# Designing a nanobody against a LysR family regulator

The target is a LysR family transcriptional regulator from Alphaproteobacteria: MEMFQVRYVLAAAKMLNFTKAATDCNVSQPALTKAVKTLEGELGAPLFHREGKRVLLSEFGRSILPHLQQIMQEAMQPGRHPFARA

The starting nanobody, numbered sequentially along its chain: DVQLVESGGGLVQAGGSLRLSCAASGFTVNNYYMYWGRQAPGKGREWVSGIQKGTDTTAYASSVKGRFTISRDNAKNTLYLQMNNLKPEDTALYYCVKLNSPRDSSGRYSTSLAYWGQGTQVTVSS

Predicted starting complex, target first:
Amino acid sequence: MEMFQVRYVLAAAKMLNFTKAATDCNVSQPALTKAVKTLEGELGAPLFHREGKRVLLSEFGRSILPHLQQIMQEAMQPGRHPFARA
Amino acid sequence: DVQLVESGGGLVQAGGSLRLSCAASGFTVNNYYMYWGRQAPGKGREWVSGIQKGTDTTAYASSVKGRFTISRDNAKNTLYLQMNNLKPEDTALYYCVKLNSPRDSSGRYSTSLAYWGQGTQVTVSS
């Protein structure tokens, strides 16, 4: 698990569109998709479904989203903001 | 050391029931999101049911909703899956999973998202 992979999954969950999420992260859509699939492999289940052109969070994805958000929050707190924990 | 030991699998006829157990050691089950996954022969792994840390909030895959019940016994540090009205398509290796915290107690960054049990086989005959 790498922090950029978590960031890409969170962007995909926010935008529900892999192309827009990739643009938001300044990466190619194939790079974003690979990171999503890598995390899905580590977790043992898909985080997203496709329904026609739509991307949706899976039931599993919705249940673990708070955990992924917590990972990003903890990575962002130490030293990210000059006044945050000083 | 973290360990997850699943038990309670076996051969059962369609319509029958089994209760799976996941005995945990090396951590407190209530402090982590815990879930059951399964993998049928020749198929990808799928999530079955989960229970949120510190609460009784549960979630289920659509395919098992109303038939399966996840629970946690904090005194025994054990996760359960009650499976009722079993169907042949429920045949799979069932495993419990612990979601790892972002950092361990020493502040080290976790290198993996999840810790997996070895699994227990459930076979449902028609």

All structures and binding changes here come from a computational model, not from measurement.

1. What happens when the binder takes Y to R at position 35 and S to D at position 101? The pair is predicted to be strongly deleterious. Y35, in CDR1, hydrogen bonds to the backbone of target L43 and rests against F60, while S101 only grazes target H67. The variant has no reliable pose, though a charge beside those greasy residues may be a poor fit.

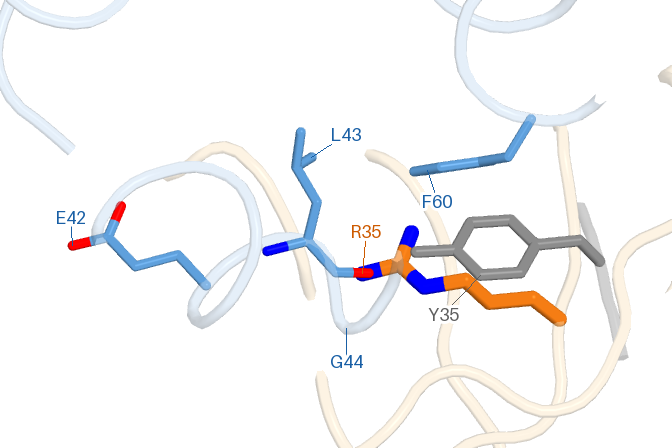
Y to R at position 35 near target L43 and F60, with the old side chain gray, the new one orange and target residues blue. Here and below, any dashes link polar atoms that lie close in one sampled model; the text follows the consensus of the predictions, so the two can differ.

2. How about Y to A at position 35 with R to G at position 103? This underperforms in silico. Alanine keeps neither of the tyrosine's contacts, and hydrogen bonds to target G41 and E42 vanish too. Position 103 has no stable contact before or after, so the missing ring is the likelier cause.

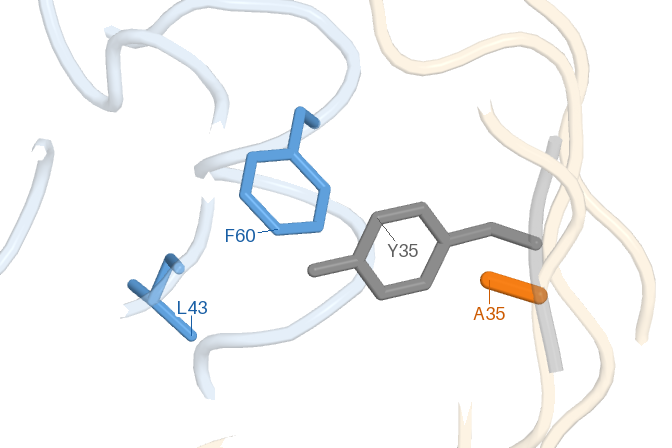
Y to A at position 35, with target L43 and F60.

3. What do Y to S at position 33 and D to F at position 104 do? They outperform the start in silico and are carried forward. S33 gives up a hydrogen bond to target S63 and packing against I64. In CDR3, however, F104 reaches target A75 where aspartate had no steady partner, and binder Y109 gains target I71. Added nonpolar contact plausibly outweighs the loss.

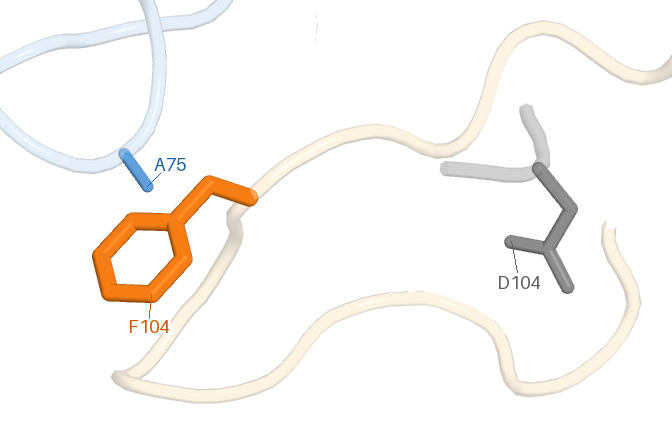
D to F at position 104 near target A75, with the old binder laid onto the new pose.

4. Can CDR3 take V to M at position 97, Y to R at position 109 and L to V at position 113? The trio underperforms badly in silico. V97 only skims target L43, but Y109 lies against target M1, M3, I71 and A75, and L113 against M1, L39 and L43. No dependable pose emerges; a charge and a shorter side chain may both suit this oily surface poorly.

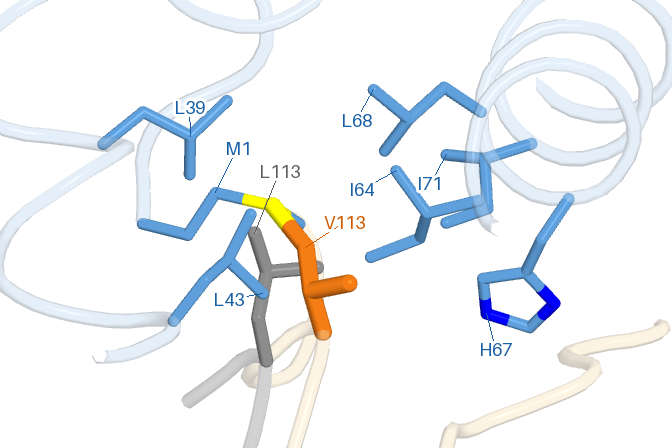
L to V at position 113, with target M1, L39 and L43.

5. What comes of Y to F at position 35, S to P at position 110 and L to F at position 113? The prediction is strongly deleterious. P110 picks up target M1, and F113 adds V6 and I71, but F35 lacks the hydroxyl that bonded to target L43, and binder Y109 loses I71. Those losses may matter more than the extra packing.

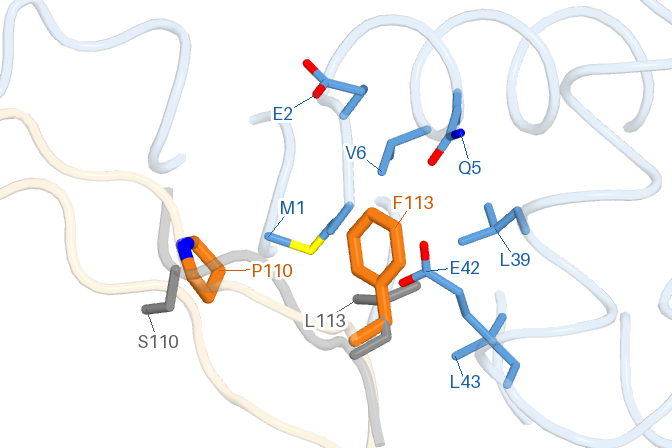
L to F at position 113 and S to P at position 110, with target M1, V6, L39 and L43.

6. How does the binder fare with L to Q at position 99, Y to F at position 109 and T to L at position 111? It falls far behind in silico. Glutamine puts a polar group where L99 meets target I64 and H67, and phenylalanine removes the hydroxyl from Y109, which bonds to the backbone of target I71 and A75. T111 only brushes target M1. Without a trustworthy pose, the cause stays open.

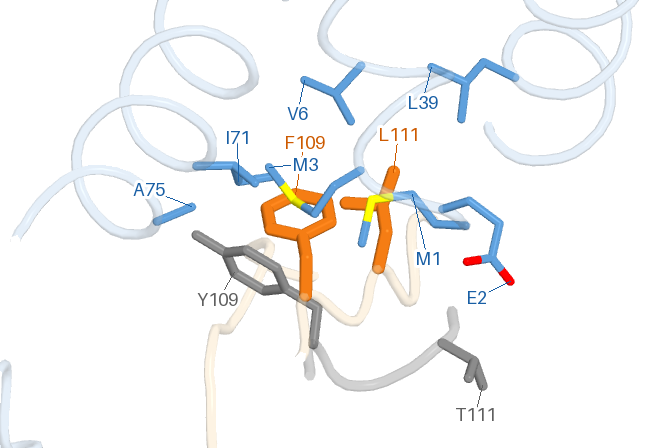
Y to F at position 109 and T to L at position 111 near target M1, I71 and A75, with the variant laid onto the earlier pose.

7. What about L to F at position 99 and S to G at position 110? These swaps are predicted to be deleterious. F99 keeps target I64 and H67 and adds L43, but neighboring binder N100 loses its backbone bond to H67. The ring may nudge the loop, or glycine may loosen it; position 110 has no stable contact either way.

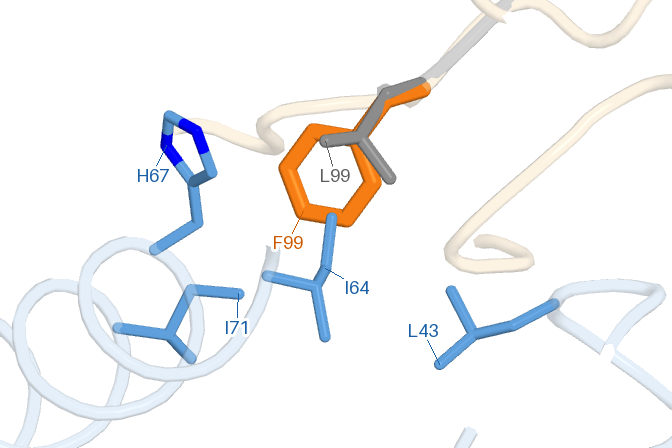
L to F at position 99, with target L43, I64 and H67.

8. Where do V to I at position 97, N to L at position 100 and F to L at position 104 lead? To a design that underperforms by a wide margin in silico. L100 preserves the backbone bond to target H67, but I97 has no steady partner and L104 lets go of target A75. Binder P102 and Y109 also lose packing, suggesting that the ring at 104 helps seat the loop.

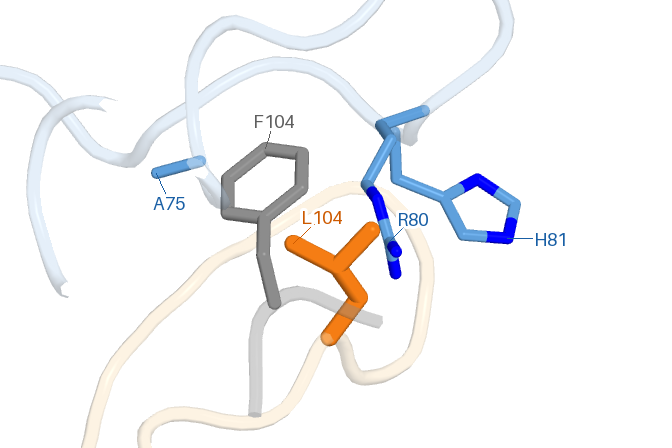
F to L at position 104, with target A75, R80 and H81.

9. What is the effect of Y to F at position 35 with T to S at position 111? It is predicted to be deleterious. S111 forms a backbone hydrogen bond with target M1, and F35 still rests on target F60. But the bond to target L43 goes, as does one from binder Y95 to target G44. The hydroxyl at 35 again looks useful, though it never changes alone.

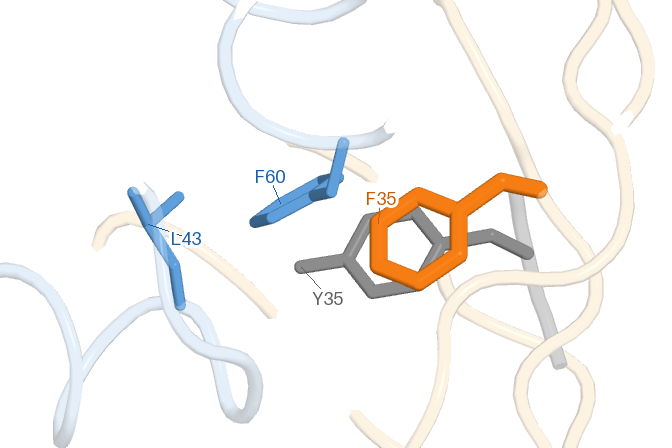
Y to F at position 35, with target L43 and F60.

10. How do S to A at position 101, F to W at position 104 and L to W at position 113 compare? They underperform the best design so far in silico. A101 makes no stable contact, and W104 trades target A75 for M3 and F83. W113 gains target V6 and I71 but loses L43 and the bond to E42. As in round 5, binder Y109 loses target I71, perhaps crowded by a ring at 113.

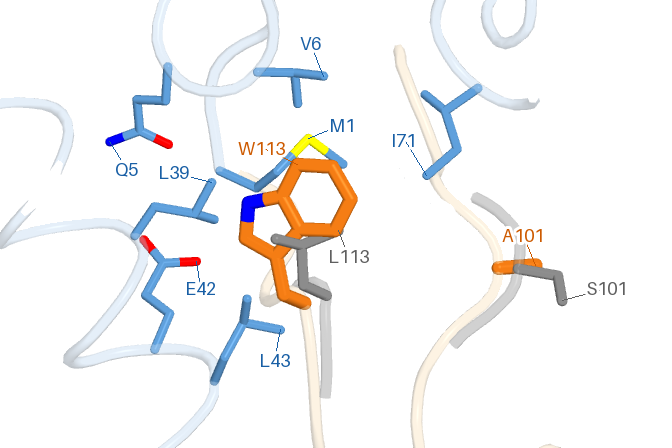
L to W at position 113 and S to A at position 101, with target M1, V6, L39 and I71.

11. What follows from N to T at position 100, P to G at position 102 and F to G at position 104? A deleterious change is predicted. T100 keeps the backbone bond to target H67, but the glycines surrender packing against target M1, I71 and A75, and binder Y109 loses much of its own. The loop is probably both less filled out and floppier.

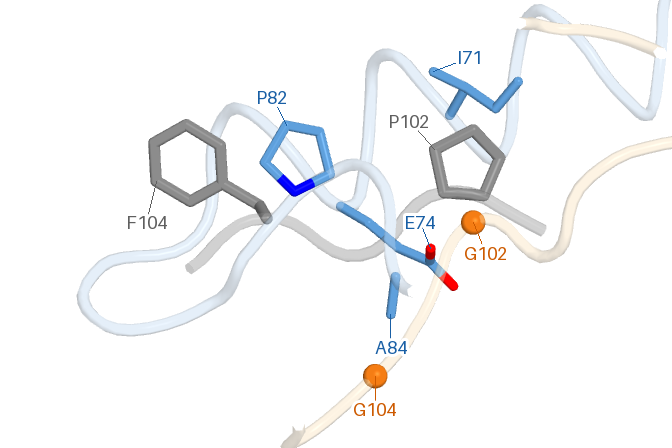
P to G at position 102 and F to G at position 104 near target I71 and A84, with the old binder laid onto the new pose.

12. And S to F at position 33, T to S at position 111 and A to V at position 114? The set is predicted to be neutral and is not kept. F33 covers target S63, I64 and H67, V114 meets target L43, and S111 has no steady partner. Binder Q52 gains bonds to S63 and H67, but binder Y95 and N100 lose theirs, so the changes may cancel.

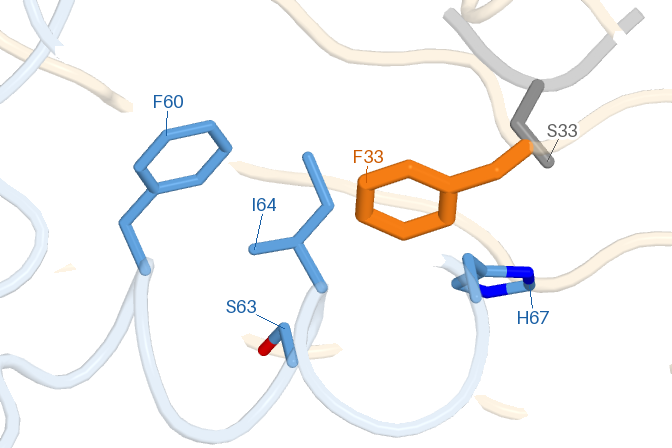
S to F at position 33, with target S63, I64 and H67.

13. What results from S to Y at position 33, Y to L at position 109 and A to V at position 114? This outperforms the best design so far in silico and replaces it. The pose shifts. Restored Y33 lies against target S63, I64 and H67 and hydrogen bonds to S63, which phenylalanine could not do. L109 gives up target M3, I71 and A75 but keeps M1 and bonds to its backbone. Binder F104 gains target M72 and Q52 gains bonds to S63 and H67, while V114 only skims the surface. No single swap can be credited.

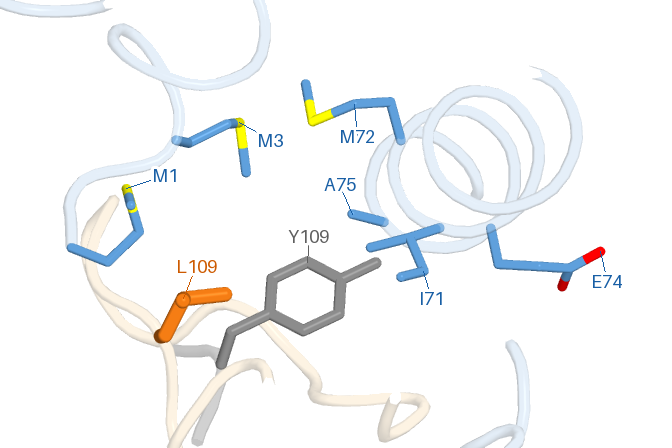
Y to L at position 109, with target M1, M3, I71 and A75.

14. What do Q to R at position 52, K to R at position 53 and P to L at position 102 bring? They are predicted to be highly deleterious. In CDR2, R52 loses the bonds to target S63 and H67, while R53 keeps the bond to Q70 but leaves H67. L102 only grazes target I71, and binder F104 loses target M3 and M72 as the pose moves. The longer side chains may not fit this arrangement.

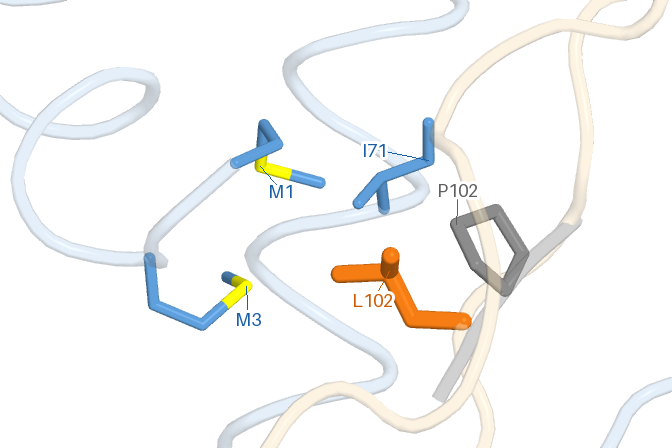
P to L at position 102, with target M1, M3 and I71.

15. How does Y to H at position 33 play out with A to S at position 59 and R to Y at position 103? The design underperforms sharply in silico. Y103 trades target P82 for R85, and position 59 loses a faint touch on target S63. H33 retains none of the tyrosine's contacts, and binder Q52 loses its hydrogen bonds. Since serine at 33 was tolerated earlier, the tyrosine may matter more in the shifted pose.

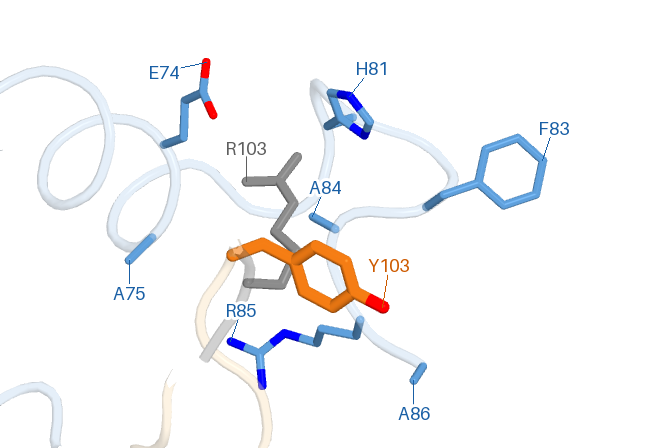
R to Y at position 103, with target H81, F83 and R85.

16. What happens with L to I at position 99, P to K at position 102 and L to P at position 113? The predicted effect is strongly deleterious. I99 keeps target I64 and gains L43 but loses H67 and I71. K102 also leaves I71, and P113 leaves L43. The pose shifts and binder F104 loses target M3 and M72, suggesting that these nonpolar CDR3 contacts support one another.

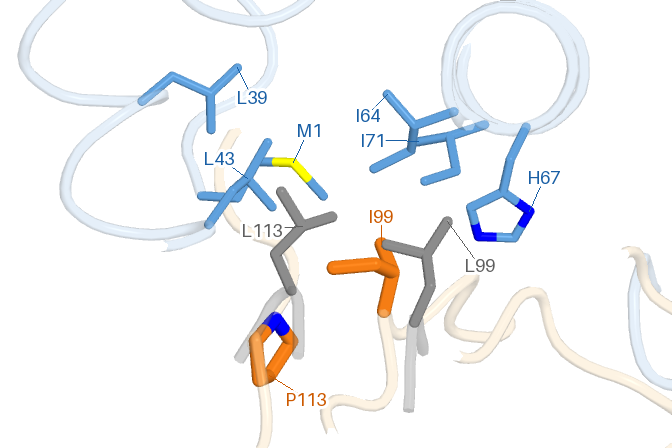
L to I at position 99 and L to P at position 113, with target L43, I64, H67 and I71.

The best design overall comes from round 13. It carries F104, L109 and V114, and far outperforms the start in silico, with a moderately confident predicted interface: DVQLVESGGGLVQAGGSLRLSCAASGFTVNNYYMYWGRQAPGKGREWVSGIQKGTDTTAYASSVKGRFTISRDNAKNTLYLQMNNLKPEDTALYYCVKLNSPRFSSGRLSTSLVYWGQGTQVTVSS

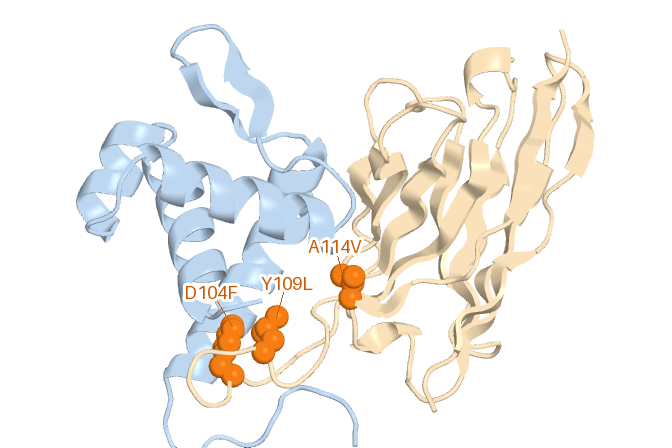
The final complex, with the target pale blue, the binder pale orange and side chains that differ from the start as orange spheres.

So what does this target want? The predictions favor nonpolar CDR3 side chains on its helices: L99 against target I64, H67 and I71, P102 against I71, F104 against M3, M72 and A75, and L113 against L43. Binder G107 and L109 hold the target's N-terminus through backbone bonds, and R108 forms a salt bridge with target E2.

They also favor tyrosines at binder positions 33 and 35, each pairing ring packing with a hydrogen bond, to target S63 and L43 respectively. Binder Q52 and K53 supply polar partners for target S63, H67 and Q70, while framework W47 and W116 cover target F60 and L43.

The things to avoid appear to be replacing binder Y35, L99 or P102, resizing F104 or L113, and putting charges against the greasy patches. Because swaps always come in groups, these preferences are inferences, and extra contacts alone do not guarantee better predicted binding.